Student: The target is a DUF2703 domain-containing protein from a Deltaproteobacteria bacterium. Its site mixes greasy side chains and acidic groups across strands, loops and a bit of helix. How can a nanobody cover the greasy parts without stranding the polar ones?

The target sequence is: MRKILVEYLRLEKEGNTCSRCASSEDVVKRVVREFSEENPGVEIELKEIPLDEKRIGESNTLRINGKDIKEILKTGEEIKTLCVSGCDMIGGTMYCNSFVYKGKVVDSLPEEMLREALRLVIDKA

The starting nanobody is: QVQLVESGGGLVQAGGSLRLSCVVSGSISSYYDNGWYRQAPGKQRELVAAISFNGEKYYVDSVKGRFTISKDNAKKTVYLQMNSLKPEDTADYFCNLHPVIGRPGEVWGQGTQVTVSS

Modelled complex:
């Protein structure tokens, strides 16, 4: 049985998160379930980690076995963008993580990006 | 060497309108977030409006419905349309830029004065 840890970090305030984080989290939950079903012998543990306002800069972060998805896919530097729904939540400027996938900057985690990263992790064995 | 130059400030009567412009010059990608801030005499600089690289907009409560932020990527210009101006909107207005790709940090303009007479 191959064990994989997936961690998703996002700002949480009063039970809510920003819209990009909510969208990314929905993708993560779905892909983890589907990938496990498609790959018998792989067990994926998903940890959804709430962050407070002191850790805003880590919001919308995905790690697989402790390694950031951007490192696994070799997609380059850390990218942060203005998170408008997060600004509404905290009453101020909020920048949180974004993704670069296939040459485009996107706010929410693409499903295909996560699937590619998981495949690379299991193929490494 | 990214520079920001604000313009469009001036004196206007209460209830009037002004349009501020912020021209971005220098070598920069098209991926950046922008904000407009203001600073009244004796007060700290405060956020007024922000626009993300993908066009999402944020406004502080005191200007919602009156101010509109926009940008024209072809002209590398960020705008703040200010309608229904009030004396409490009197301040120096500054634009900023936060690059999405790369790490130069925030860049600020020198500001443009807006004075709203009663």

Tutor: Bear in mind that the structures are modeled, so every effect on binding is a prediction, not a measurement. Numbering runs sequentially along each chain, without an antibody scheme. Changed residues always belong to the binder, and the partners they touch to the target.

Student: The first mutant has D33E, V100I and I101N. In CDR1, D33 touches T81, L82 and Y95 and hydrogen-bonds to the L82 backbone. In CDR3, V100 touches T81, and I101 touches I79 and V105. What happens?

Tutor: The predicted effect is strongly positive, making this the best design so far. E33 keeps the L82 bond but leaves Y95. I100 spans I79, T81 and V105 and forms a backbone-to-backbone hydrogen bond with K80, while N101 lies against E77. The binder's H98 also bonds to the K80 backbone. CDR3 seems better seated along the target strand, though no single change can take the credit.

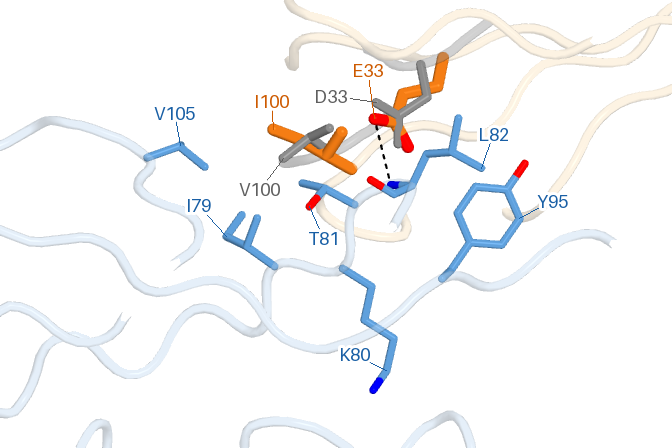
D33E and V100I are shown by target I79, K80, T81 and L82, with old side chains gray, new ones orange and target residues blue. In every panel, a dashed line is a polar contact in that particular model; the text goes by what most predictions agree on, which may be fewer bonds.

Student: What about A50I, Y58W and R103G? In CDR2, A50 touches L82, and Y58 rests on V84, C87 and D88, bonding to the C87 backbone. In CDR3, R103 forms a salt bridge with E77.

Tutor: They are predicted to diminish binding greatly, and no reliable pose emerges. Crowding by the larger side chains or loss of the salt bridge could be responsible.

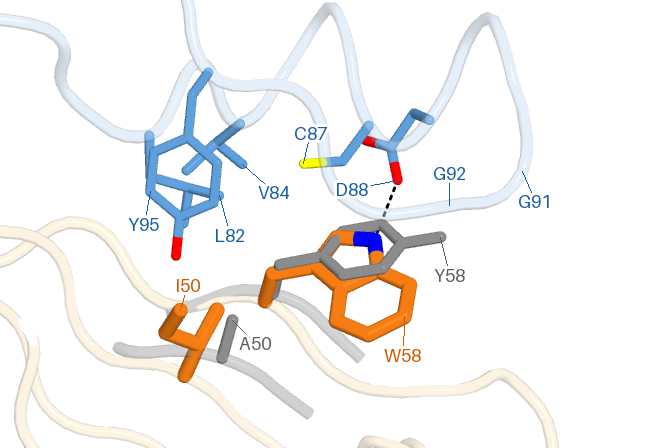
Y58W and A50I are shown with target L82, V84, C87 and D88.

Student: And Y58F alone, removing the hydroxyl from that ring over V84, C87 and D88?

Tutor: The predicted effect is negative. F58 still touches C87 and D88, but the V84 contact and the C87 hydrogen bond disappear. The hydroxyl may help position the ring.

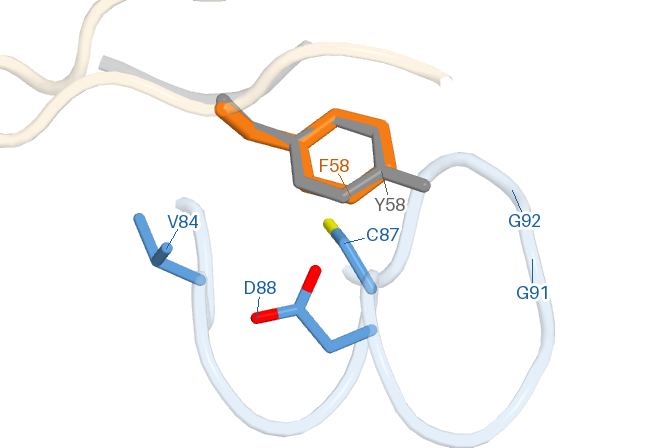
Y58F is shown with target V84, C87 and D88.

Student: Next are S52V, N96T and H98W. S52 in CDR2 meets L82. In CDR3, N96 grazes Y95, while H98 leans on Y95 and bonds to the K80 backbone.

Tutor: This mutant is predicted to diminish binding sharply, and its placement is uncertain. Tryptophan may be too bulky to stand in for histidine, but the changes can't be separated.

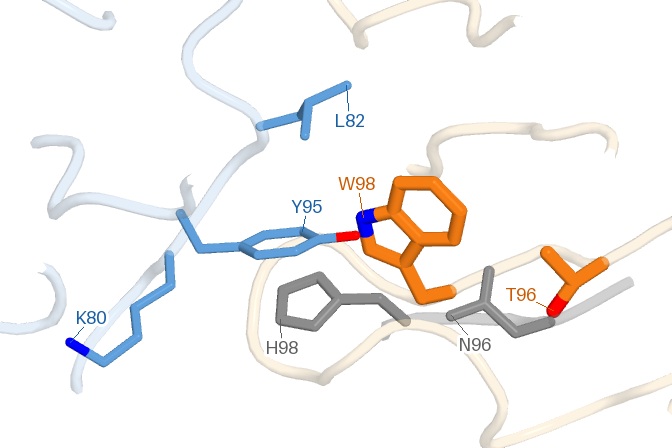
H98W and N96T are shown with target K80, L82 and Y95.

Student: F53 in CDR2 lies on T81 and V105. How does F53W fare?

Tutor: It is predicted to boost binding and joins the best design so far. W53 touches the same pair, and the larger ring probably covers them more fully. The gain comes even though the binder's H98 loses its K80 bond.

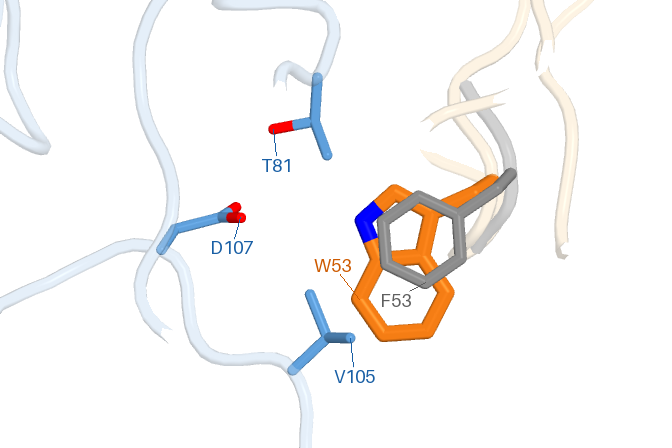
F53W is shown with target T81, V105 and D107.

Student: Suppose we combine W53F and I100V. Both old residues touch T81 and V105, and I100 also has I79 and the K80 backbone bond.

Tutor: The predicted effect is strongly negative. F53 keeps its partners and adds D107, but V100 loses V105 and the K80 bond. Undoing the tryptophan should cost something, and the size of the drop suggests that the shorter valine costs something too.

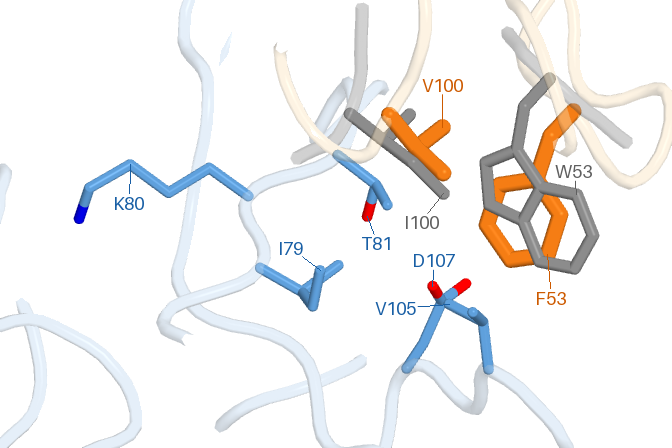
I100V and W53F are shown with target I79, K80, T81 and V105.

Student: What does Y58F do with W53 present? Here Y58 rests on V84, C87 and D88 without the hydrogen bond.

Tutor: Again it is predicted to diminish binding. F58 retains all those partners, although the binder's I100 slips off V105. Tyrosine is favored in both settings, so the C87 bond can't be the whole reason, and the local contacts don't explain the rest.

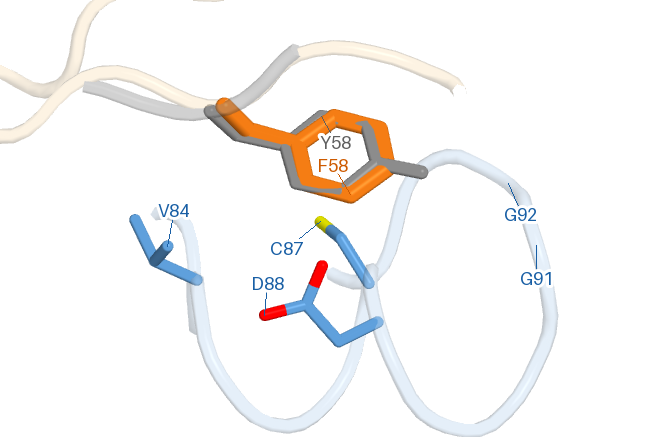
Y58F is shown in the W53 design with target V84, C87 and D88.

Student: How about Y59F with E106D? Y59 in CDR2 has no consistent target contact, and E106 in CDR3 hydrogen-bonds to Y95.

Tutor: Their predicted effect is positive, and both enter the best design so far. F59 only brushes D88, and D106 only brushes Y95. The binder's H98 regains its K80 bond, while its L47 leaves G92 and its A50 leaves L82. A subtle repositioning may help, but the contacts offer no clear explanation.

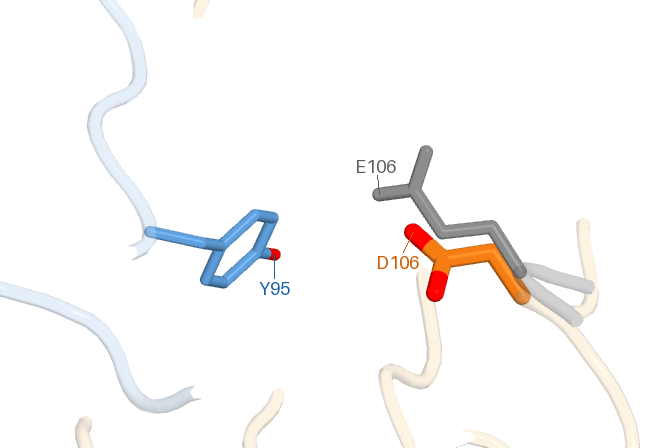
E106D is shown with target Y95.

Student: Now take E33R and Y58E. E33 touches T81 and L82 and bonds to the L82 backbone, and Y58 covers V84, C87 and D88.

Tutor: Together they are predicted to diminish binding severely, leaving no dependable pose. Arginine's side chain cannot accept a hydrogen bond as glutamate's can, and E58 would put an acid near the target's D88. Either could hurt.

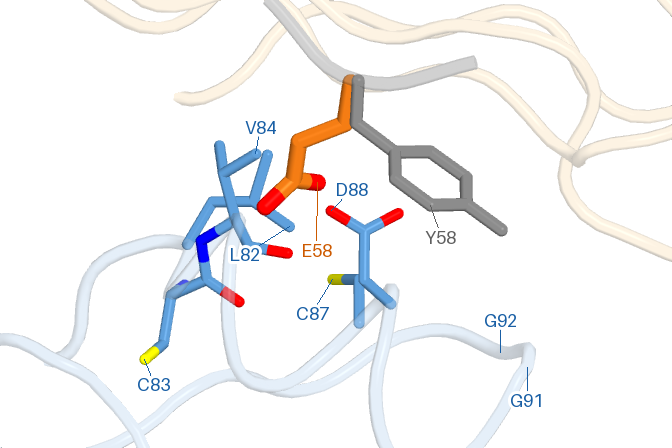
Y58E, laid onto the earlier design's pose, is shown with target V84, C87 and D88.

Student: What of E33D with N101L? E33 has those T81 and L82 contacts, and N101 now hydrogen-bonds to E77.

Tutor: The predicted effect is large and negative. D33 keeps the L82 bond but trades T81 for Y95. L101 turns to I79 and V105, while the binder's I100 loses I79 and its K80 bond. This resembles the starting arrangement, so a greasy residue at binder position 101 may compete with its neighbor, though E33D could also contribute.

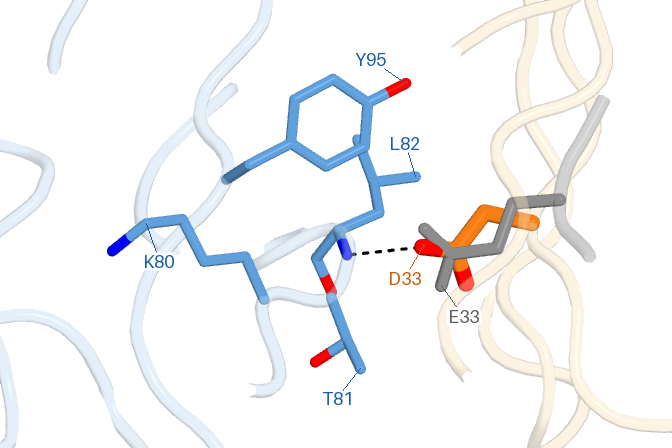
E33D is shown with target K80, T81, L82 and Y95.

Student: And I100S, at the residue that spans I79, T81 and V105 and pairs with the K80 backbone?

Tutor: That one change is predicted to diminish binding greatly, with no trustworthy pose. Serine has the same backbone groups, so the hydrophobic side chain is probably what holds them in place.

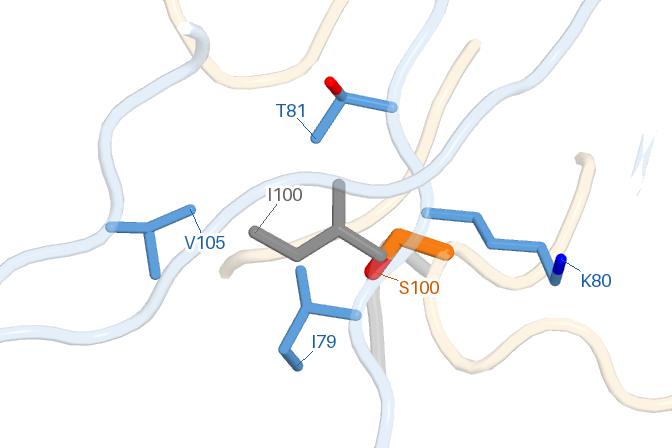
I100S is shown with target I79, K80, T81 and V105.

Student: What if I100S comes with R103N, altering both that strand contact and the salt bridge to E77?

Tutor: Once more the predicted effect is strongly negative and the pose unresolved. I100S does this alone, so we learn little about R103N.

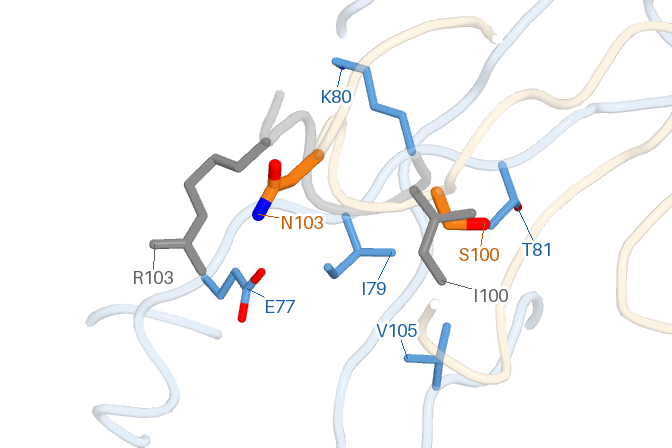
I100S and R103N are shown with target E77, I79, T81 and V105.

Student: Consider W53S, Y58I and I100L. W53 and I100 share T81 and V105, I100 also holds I79 and K80, and Y58 lies over V84, C87 and D88.

Tutor: The combination is predicted to diminish binding steeply, and no convincing complex forms. Losing both aromatic rings probably strips away much of the packing, though their individual shares are unknown.

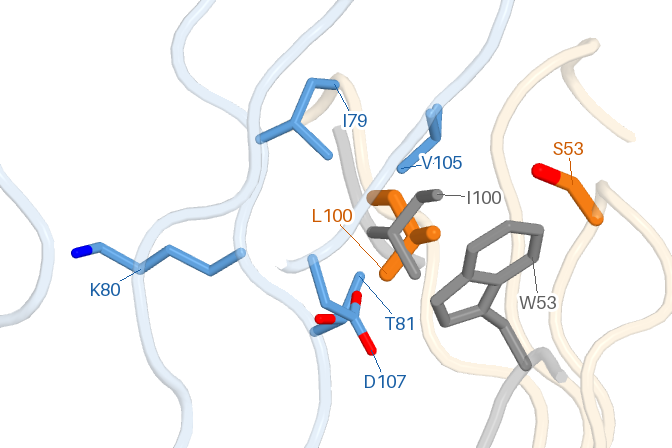
I100L and W53S are shown with target I79, T81, V105 and D107.

Student: E56 in CDR2 touches V84, and N101 bonds to E77. What do E56F and N101Y do?

Tutor: Their predicted effect is heavily negative, with no settled pose. Large rings may not fit where these polar residues sit, but either change could be the cause.

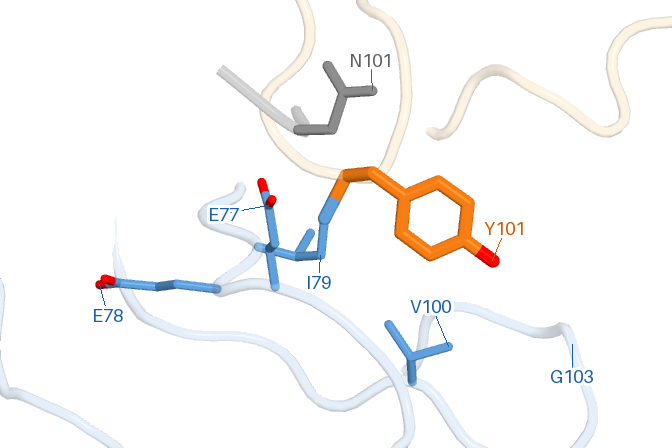
N101Y is shown with the target's E77, E78 and I79.

Student: And E33D with S52I? Both old residues touch L82, and E33 adds T81 and the L82 backbone bond.

Tutor: This pair is predicted to diminish binding substantially. D33 keeps the bond but no longer nestles against T81 or L82. I52 touches L82, as does the binder's framework L47. Aspartate may be too short to bond and pack equally well, or isoleucine may crowd the site.

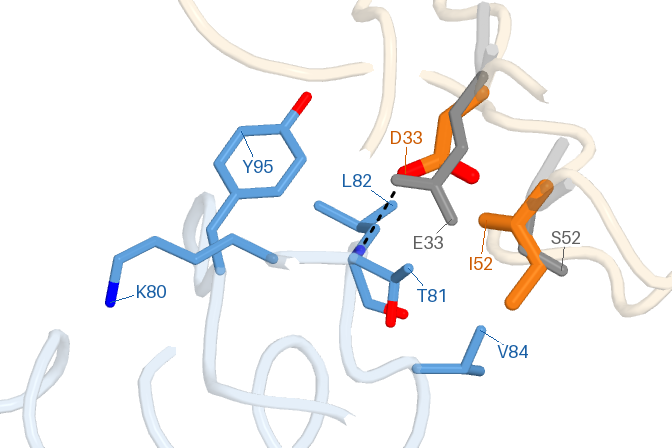
E33D and S52I are shown with target T81, L82 and V84.

Student: What about I100L alone, swapping in an isomer over I79, T81 and V105, beside the K80 bond?

Tutor: The predicted effect is negative. L100 keeps I79, T81 and the backbone bond but misses V105, as valine does. Isoleucine's combination of length and branching seems to suit this patch.

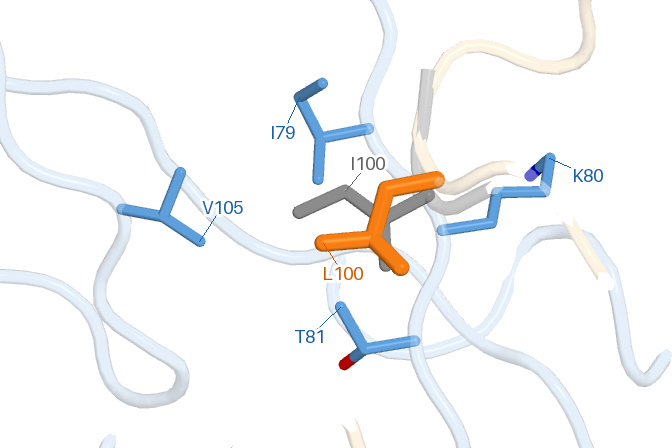
I100L is shown with target I79, K80, T81 and V105.

Student: Which design comes out best overall?

Tutor: The one carrying D33E, F53W, Y59F, V100I, I101N and E106D. It has a confidently modeled interface and is predicted to bind far better than the start.

Its sequence is: QVQLVESGGGLVQAGGSLRLSCVVSGSISSYYENGWYRQAPGKQRELVAAISWNGEKYFVDSVKGRFTISKDNAKKTVYLQMNSLKPEDTADYFCNLHPINGRPGDVWGQGTQVTVSS

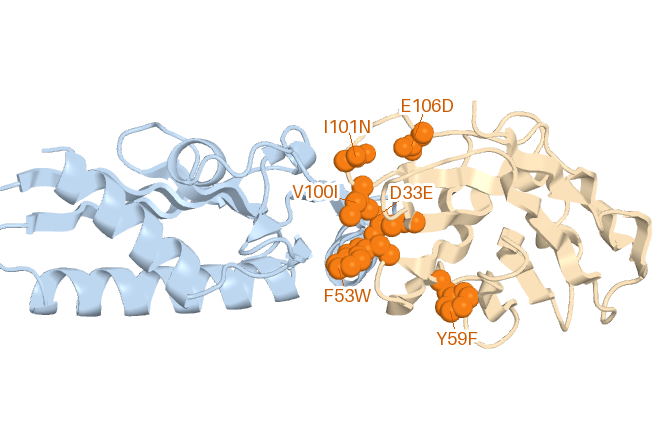
The final complex is shown with the target pale blue, the binder pale orange and side chains that differ from the start as orange spheres.

Student: So what does this target want from a binder?

Tutor: The predictions favor hydrophobic cover over the target's I79, T81 and V105, paired with hydrogen bonds to its backbone at K80 and L82. On the binder, that means isoleucine at 100 and tryptophan at 53, with tyrosine at 58 over the target's V84, C87 and D88. Single changes support those choices.

The evidence is less direct for the binder's E33 and H98 as backbone partners, a small S52 beside the target's L82, and N101 and R103 facing its E77. The binder's framework also takes part, with Y37 and L47 meeting the target's T93 and K64 forming a salt bridge to its D88.

The predictions argue against shrinking or reshaping the binder's I100 and against removing the Y58 hydroxyl. More tentatively, they disfavor shortening E33 or putting bulky, greasy side chains at binder positions 50, 52, 56, 98 and 101.